The target is the ribonuclease VapC from the PVC group, with this sequence: MIYLDSSYLAKLYIREPGSEEVERWLDARPEQVVCCLHGRLEVFAAFKRQQRAQRLTESHVRAAARRLETEEKAAVFRWLPIDALLMSSACAWMQKLPPSVFLRAADALHLACAADAGLKEIYSHDRHLLAAAAHFGLRGIDIISPKSK

The starting design is a 65-residue minibinder: SQEEKDRLTRRASILSRRFFEGEIPLEEAVKALAEAPPSAMRMAARAYRGDPRLPVLEEAYRRVR

The predicted pose of the binder on its target:
């Protein structure tokens, strides 16, 4: 399994800076893509932001959403569930996190979910998530070049 | 393998989107769809239902599949 957070997953469904790099890199990878279920809402929020910024039309957002729905039903990638065990795990990780490390609740769910799934790596474009990953026993990786922003 | 089939399906999904967005030619999208399991073409047809280029893509796919 390969864990992509919502910042990476959204780049597969809409064109953003770094989309081409993620697409090319993922083409070489045979592993099943996974993401925690709350990432679904974060991807839809990313679609809405692009529409609000007038970088996507309503028609493009509808097509992206249809693609995501079709592919999730066909298990092209997999949503990992949110349950009480994950929530307890995420809270325990957050309690251990040094107060100097900034981490939002949604990002802590991604890290806890990847750790609970037994993964060693998490792929993200979020600076705070990447910096916190080691505290969850994970290697945070961003393959997008800083200059392609 | 199932992993390879999943990879090819994912690739075909991305290239189909790029075709419908005018970024790549028909031939590139058709090749990716033909290399993937048949479900990839069904998923593209479902996602882009109503797009005037979908019948063109479907016809080209039938010719190489």
């Amino acid at each position: 399994m390969i864990y992509l957070d919502s910042s990476y997953l959204a780049k597969l469904y809409i064109r953003e800076p770094g989309s081409e790099e993620v697409e090319r890199w993922l083409d070489a990878r045979p592993e099943q893509v996974v993401c925690c279920l709350h990432g679904r809402l974060e991807v839809f929020a990313a679609f809405k932001r692009q529409q609000r910024a007038q970088r996507l039309t309503e028609s493009h957002v509808r097509a992206a959403a249809r693609r995501l729905e079709t592919e999730e039903k066909a298990a092209v990638f997999r949503w990992l569930p949110i349950d009480a065990l994950l929530m307890s795990s995420a809270c325990a990780w957050m309690q251990k996190l040094p107060p100097s490390v900034f981490l939002r609740a949604a990002d802590a769910l991604h890290l806890a979910c990847a750790a609970d799934a037994g993964l060693k790596e998490i792929y993200s474009h979020d600076r705070h998530l990447l910096a916190a990953a080691a505290h969850f026993g994970l290697r945070g990786i961003d393959i997008i070049s800083p200059k392609s922003k | 393998s199932q992993e390879e089939k999943d990879r090819l399906t994912r690739r075909a999904s991305i290239l189909s989107r790029r075709f419908f967005e005018g970024e790549i030619p028909l031939e590139e999208a058709v090749k990716a769809l033909a290399e993937a399991p048949p479900s990839a073409m069904r998923m593209a047809a479902r996602a882009y239902r109503g797009d005037p280029r979908l019948p063109v893509l479907e016809e080209a796919y039938r010719r190489v599949r």

The site on the target is largely helical. One side holds the acidic Glu23 and Asp27, leading into a loop from Arg29 to Gln32. The other holds Arg66, Arg67, Thr70 and Glu71, followed by a loop carrying Val76. The binder lays its first helix across this surface and brings its third helix against the stretch from target Ala63 to Val76. Every structure here is a computer model, and every verdict on binding is a prediction drawn from the modeled interface, with nothing measured.

Each variant is made from, and compared with, the best design so far, called the working design. Both chains have a Glu23, so keep track of which is meant.

## Variant 1: Glu23 to Tyr

Mutating the binder's Glu23 to Tyr leaves the prediction about level. This loop residue lies against target Arg15 and forms a salt bridge with it. Tyrosine keeps the contact without the charge pairing, while binder Arg10 picks up a contact with target Val76. An aromatic ring can rest against an arginine, which may make up for the lost bridge. The working design keeps its glutamate.

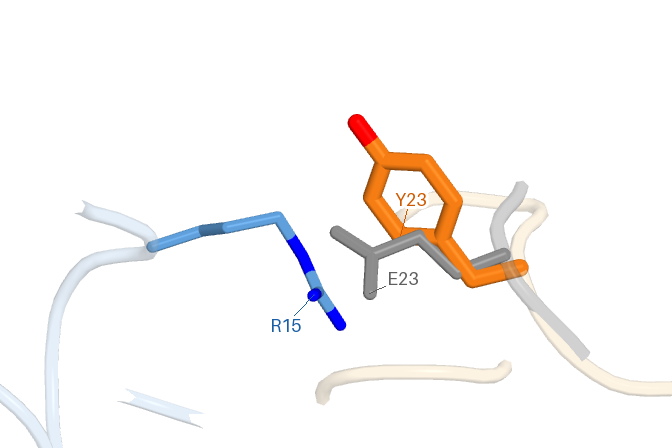
Binder Glu23 to Tyr beside target Arg15, with the old side chain in gray, the new one in orange and target residues in blue. In every panel, a dashed line is a polar contact in that particular model; a bond that most other predictions lack is treated as absent in the text.

## Variant 2: Arg10 to His, Ala47 to Gln

With Arg10 changed to His and Ala47 to Gln, the variant comes out behind in the prediction. Arg10, in the first helix, hydrogen-bonds to the backbone of target Leu26, Arg29 and Glu31 and lies against Leu26 and Val33. Ala47, in the third helix, touches target Arg67. Histidine may be too short for the first role, or glutamine too bulky for the second, but the variant has no reliable placement on the target to check. Neither mutation is kept.

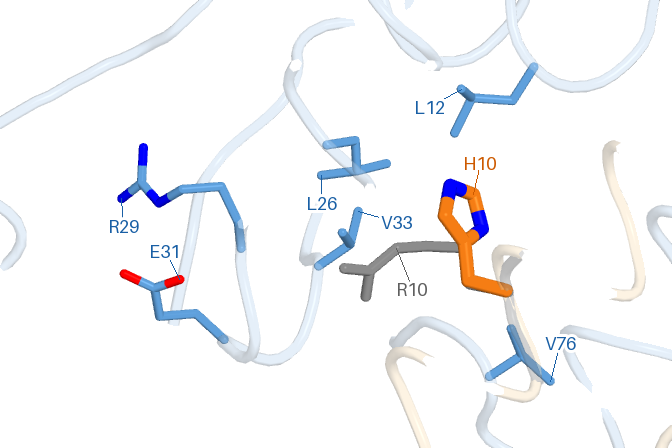
Arg10 to His, laid onto the earlier design's pose, with target Leu26, Arg29, Glu31 and Val33.

## Variant 3: Arg18 to Met

Changing Arg18 to Met puts the design behind in the prediction. This first-helix arginine sits near target Arg15, a pairing of like charges that one might expect to be a liability. Yet with neutral methionine, the model cannot settle on how the binder docks. Target Glu20 and Glu23 are also nearby, so the positive charge may do more good than harm. Arg18 stays.

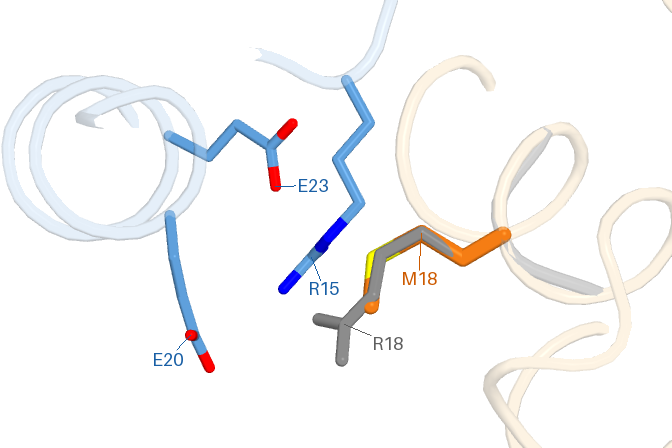
Arg18 to Met, superposed on the earlier design's pose, near target Arg15, Glu20 and Glu23.

## Variant 4: Arg18 to Lys

Arg18 to Lys comes out roughly even in the prediction. The lysine forms a salt bridge with target Glu23, and the close approach to target Arg15 disappears. Taken with the methionine result, this suggests that positive charge matters here more than which residue supplies it. The working design is unchanged.

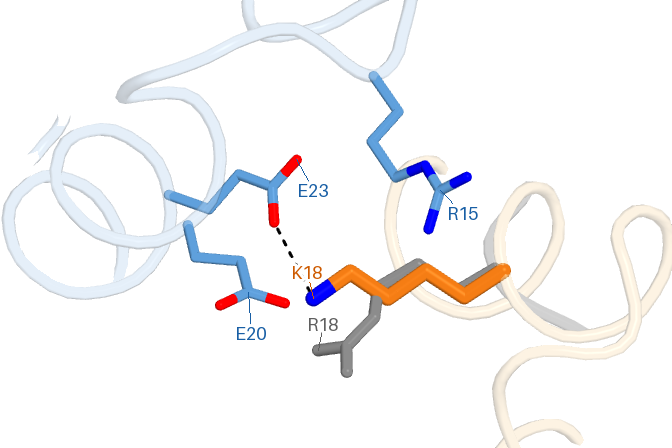
Arg18 to Lys among target Arg15, Glu20 and Glu23.

## Variant 5: Thr9 to Asp, Arg17 to Lys

Two first-helix mutations, Thr9 to Asp and Arg17 to Lys, together come out behind in the prediction. Thr9 only grazes target Val76. Arg17 lies against target Tyr13 and Arg67 and forms a salt bridge with target Glu23, despite the like charges of Arg15 and Arg67 close by. The variant's docking is uncertain. Aspartate puts a charge near a nonpolar valine, and lysine lacks arginine's flat, far-reaching tip, so either could be responsible. Both are dropped.

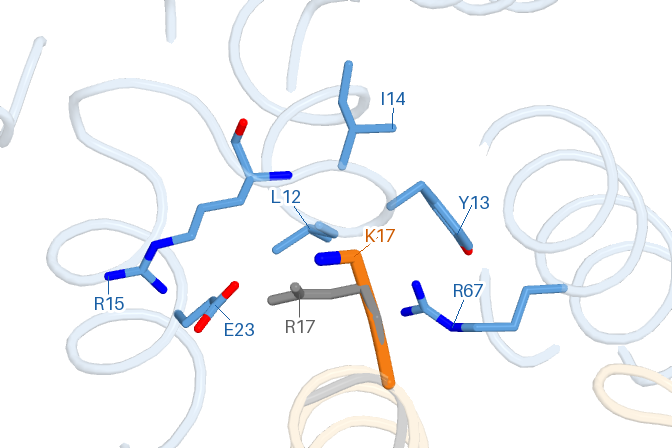
Arg17 to Lys, laid onto the earlier design's pose, with target Tyr13, Arg15, Glu23 and Arg67.

## Variant 6: Ile14 to Met, Arg18 to Met

The prediction places the pair Ile14 to Met and Arg18 to Met behind the working design. Ile14, in the first helix, rests against target Glu23, and Arg18 sits one turn further along, near target Arg15. Again no trustworthy complex emerges. Met18 already fares poorly alone, so we learn little about Met14. Neither is carried forward.

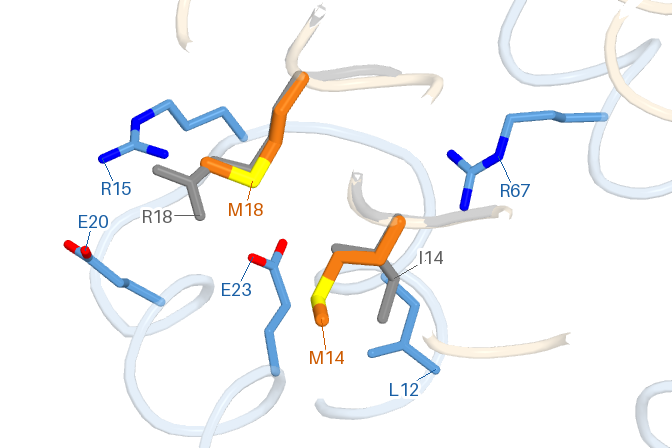
Ile14 to Met and Arg18 to Met, superposed on the earlier design's pose, near target Arg15, Glu20, Glu23 and Arg67.

## Variant 7: Asp6 to Tyr

Asp6 to Tyr comes out far ahead in the prediction. The aspartate, early in the first helix, makes no consistent contact with the target, whereas tyrosine reaches the target loop and lies against Gln32. The large ring probably extends the interface by covering surface that the short acid leaves open. This variant becomes the working design.

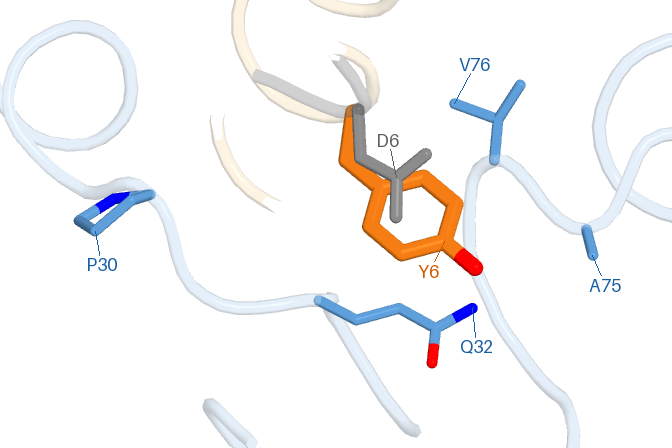
Asp6 to Tyr with target Pro30, Gln32, Ala75 and Val76.

## Variant 8: Glu21 to Asp, Arg46 to Glu

Combining Glu21 to Asp with Arg46 to Glu moves the design ahead in the prediction. At the end of the first helix, position 21 trades a glancing contact with target Arg15 for one with His60. In the third helix, Arg46 only brushes target Arg66 and Thr70, while the new glutamate settles against Thr70. A negative charge plausibly suits the neighborhood of target Arg66 and Arg67, though the two mutations cannot be credited separately. Both join the working design.

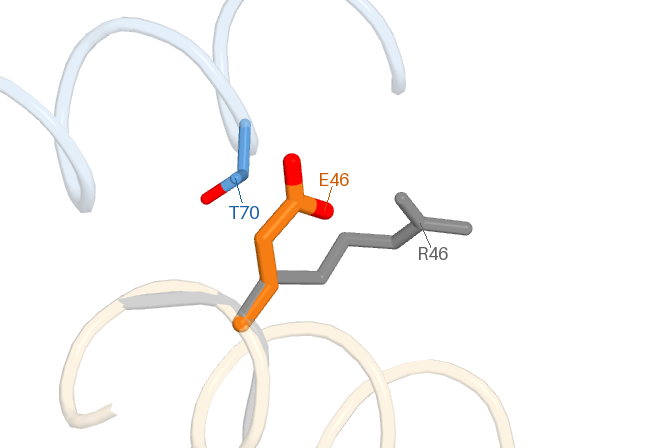
Arg46 to Glu beside target Thr70.

## Variant 9: Arg11 to Tyr

With Arg11 mutated to Tyr, the design falls behind in the prediction. This first-helix arginine both touches target Asp27 and forms a salt bridge with it. Tyrosine preserves only the touch, and binder Met43 also loses contact with target Val76. The likely lesson is that an exposed aspartate is better met by an opposite charge than by a ring. Arg11 is retained.

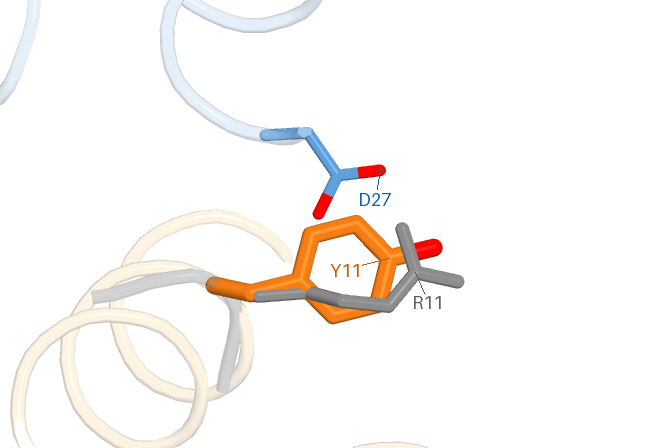
Arg11 to Tyr beside target Asp27.

## Variant 10: Glu3 to Asp, Arg11 to Ile

Glu3 to Asp together with Arg11 to Ile comes out behind in the prediction. Near the start of the first helix, Asp3 meets target Pro30 just as the glutamate does. Ile11 touches target Asp27 but cannot pair with its charge, and binder Arg7 loses its own salt bridge to that aspartate. This fits the tyrosine result at position 11, although Asp3 may contribute. Neither mutation is kept.

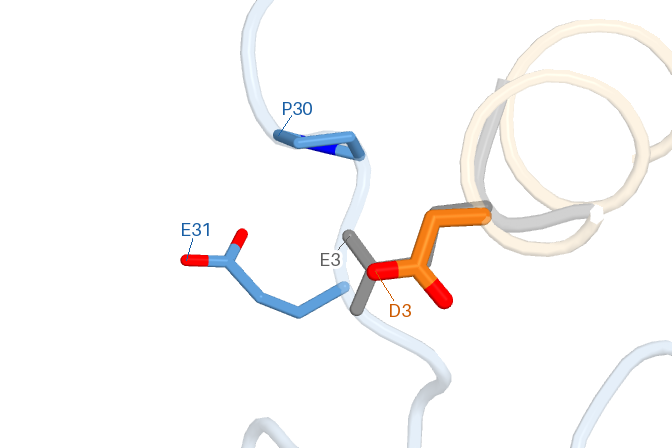
Glu3 to Asp near target Pro30 and Glu31.

## Variant 11: Met43 to Arg

Replacing Met43 with Arg sets the design behind in the prediction. From the third helix, methionine lies across target Thr70, Glu71 and Val76. Arginine keeps Thr70 and Glu71 but exchanges Val76 for Ala74, and forms no salt bridge with Glu71. Elsewhere, binder Arg17 gains contact with target Tyr13, while Arg7 slips off target Pro30 and Arg11 no longer rests against target Asp27. A charged tip seems poorly suited to this partly nonpolar patch, and Met43 stays.

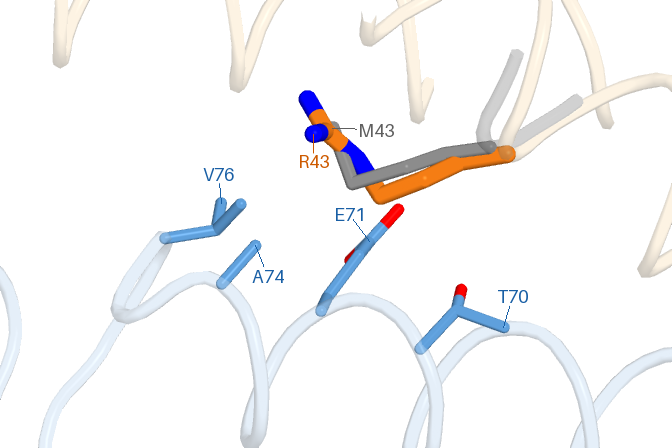
Met43 to Arg with target Thr70, Glu71, Ala74 and Val76.

## Variant 12: Arg10 to Gly, Asp21 to Phe

The variant carrying Arg10 to Gly and Asp21 to Phe lands far behind in the prediction, and its position on the target is unresolved. Glycine has no side chain to replace Arg10's hydrogen bonds to the target backbone or its contacts with Leu26 and Val33, and it also tends to weaken helices. Asp21 only skims target His60. Position 10 is therefore the likelier cause, but the phenylalanine cannot be excluded. Both are discarded.

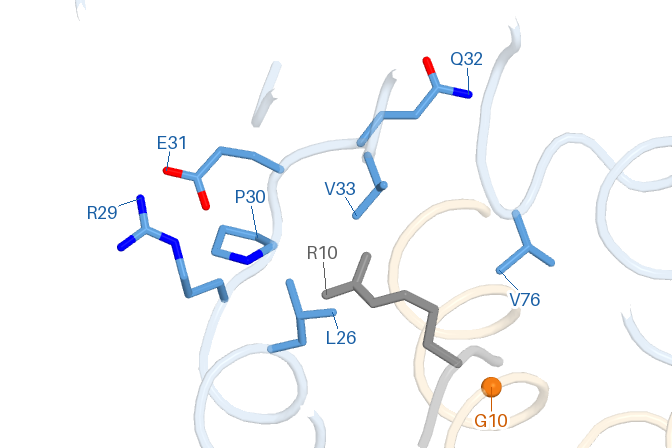
Arg10 to Gly with target Leu26, the loop from Arg29 to Gln32, Val33 and Val76.

## Variant 13: Lys5 to Phe

Lys5 to Phe comes out ahead in the prediction. The first-helix lysine has no lasting contact with the target, while phenylalanine lies against target Val76, a natural nonpolar partner. Meanwhile binder Arg7 gives up its salt bridge and backbone hydrogen bond to target Asp27, along with its contact with Pro30. The new hydrophobic contact apparently outweighs these losses, and Phe5 enters the working design.

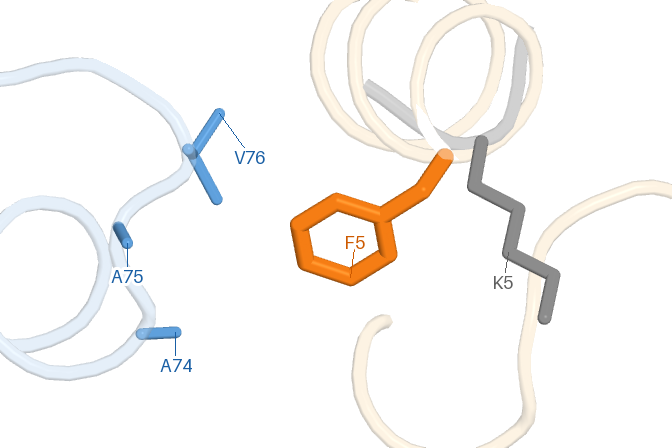
Lys5 to Phe with target Ala74, Ala75 and Val76.

## Variant 14: Arg7 to Tyr

Mutating Arg7 to Tyr leaves the design behind in the prediction. In the working design, this first-helix arginine lies against target Asp27 and Arg29. Tyrosine keeps Asp27 and hydrogen-bonds to its backbone, but loses Arg29. The contacts do not clearly explain the result, though a positive charge near Asp27 may help even without a direct salt bridge. Arg7 remains.

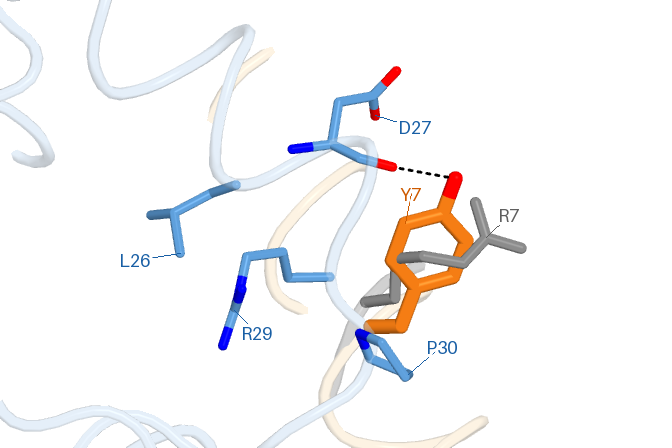
Arg7 to Tyr near target Leu26, Asp27, Arg29 and Pro30.

## Variant 15: Thr9 to Ser

Thr9 to Ser takes the design ahead in the prediction. By now Thr9 rests against target Val76, and serine does the same, so the contacts offer no explanation. Losing a methyl group might ease crowding one helical turn from binder Phe5, which touches the same valine. Ser9 is carried forward.

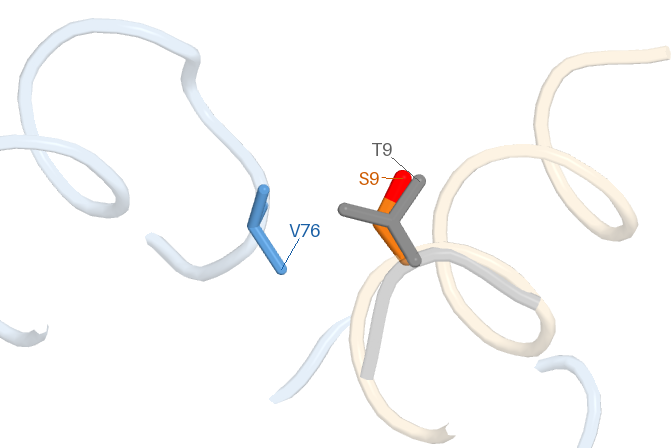
Thr9 to Ser beside target Val76.

## Variant 16: Met43 to Glu

Met43 to Glu comes out far behind in the prediction. Where methionine sits snugly on target Thr70, Glu71 and Val76, glutamate only grazes Thr70, Glu71 and Ala74. Both charged replacements at this position lose Val76, which points to a need for nonpolar contact. Repulsion from target Glu71 may explain why the acid costs more than arginine does. The methionine is kept.

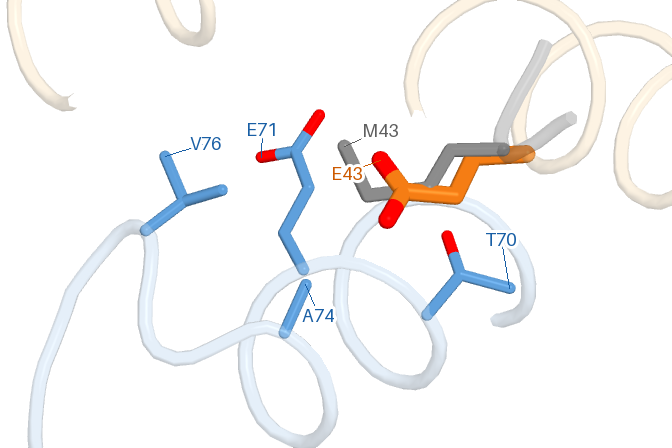
Met43 to Glu with target Thr70, Glu71, Ala74 and Val76.

## Variant 17: Arg10 to Trp

Arg10 to Trp comes out about level in the prediction. The hydrogen bonds to the backbone of target Leu26, Arg29 and Glu31 vanish, but the ring nestles among target Leu12, Tyr13, Leu26, Val33, Val76 and Phe77. Hydrophobic burial appears to compensate, suggesting two ways for a large side chain to serve this position. The working design keeps Arg10.

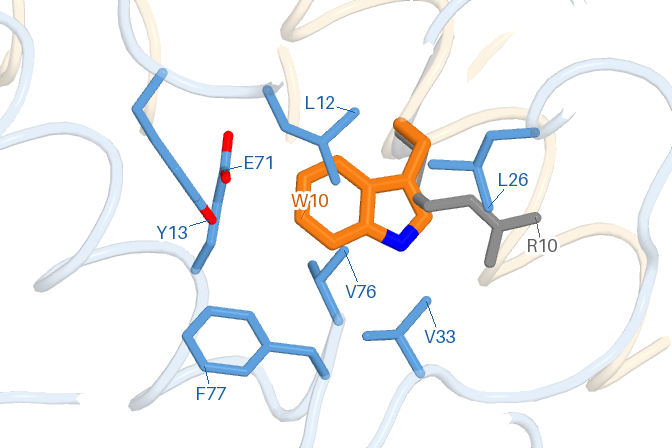
Arg10 to Trp among target Leu12, Tyr13, Leu26, Val33, Val76 and Phe77.

## The final design

The best design overall is variant 15, which comes out far ahead of the start in the prediction and has a confidently modeled interface. It carries Lys5 to Phe, Asp6 to Tyr, Thr9 to Ser, Glu21 to Asp and Arg46 to Glu.

Its sequence is: SQEEFYRLSRRASILSRRFFDGEIPLEEAVKALAEAPPSAMRMAAEAYRGDPRLPVLEEAYRRVR

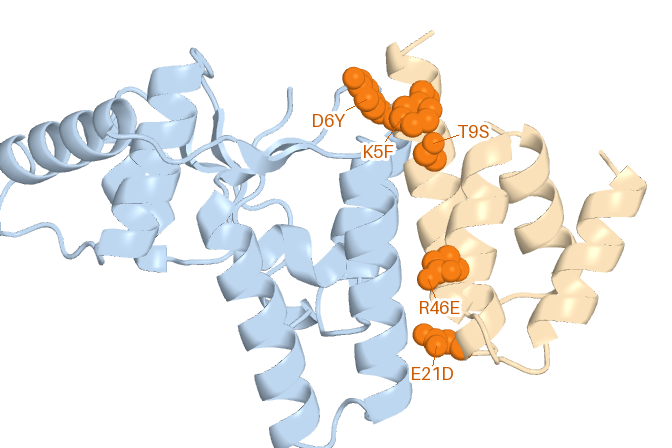
The whole final complex, with the target in pale blue, the binder in pale orange and side chains that differ from the start as orange spheres.

## What this target wants

The predictions favor uncharged cover around target Val76 and the loop at Gln32. That means aromatic rings at binder positions 5 and 6, a small serine at 9 and a nonpolar methionine at 43. Tyr6, the largest single gain, ends up touching target Glu31, Gln32 and Val76. Position 10 appears to need a large side chain, either arginine to hydrogen-bond with the target backbone or tryptophan to fill the nonpolar pocket beside it.

Facing target Glu23 and Asp27, the predictions favor positive charge: arginine at binder positions 7, 11 and 17, and arginine or lysine at 18. The evidence for 17 is weaker, since it is changed only in a pair. Binder Ser13 hydrogen-bonds to target Arg67 and Glu71, and Tyr48 lies against target Ala63 and Arg67, but neither is varied. Glu46 and Asp21 are favored as a pair, and binder position 23 accepts glutamate or tyrosine.

The changes to avoid, by these predictions, are a charge at position 43, especially a negative one, and neutral replacements for the arginines at 7, 11 and 18. Shrinking position 10 also looks risky, though it is tried only alongside other mutations.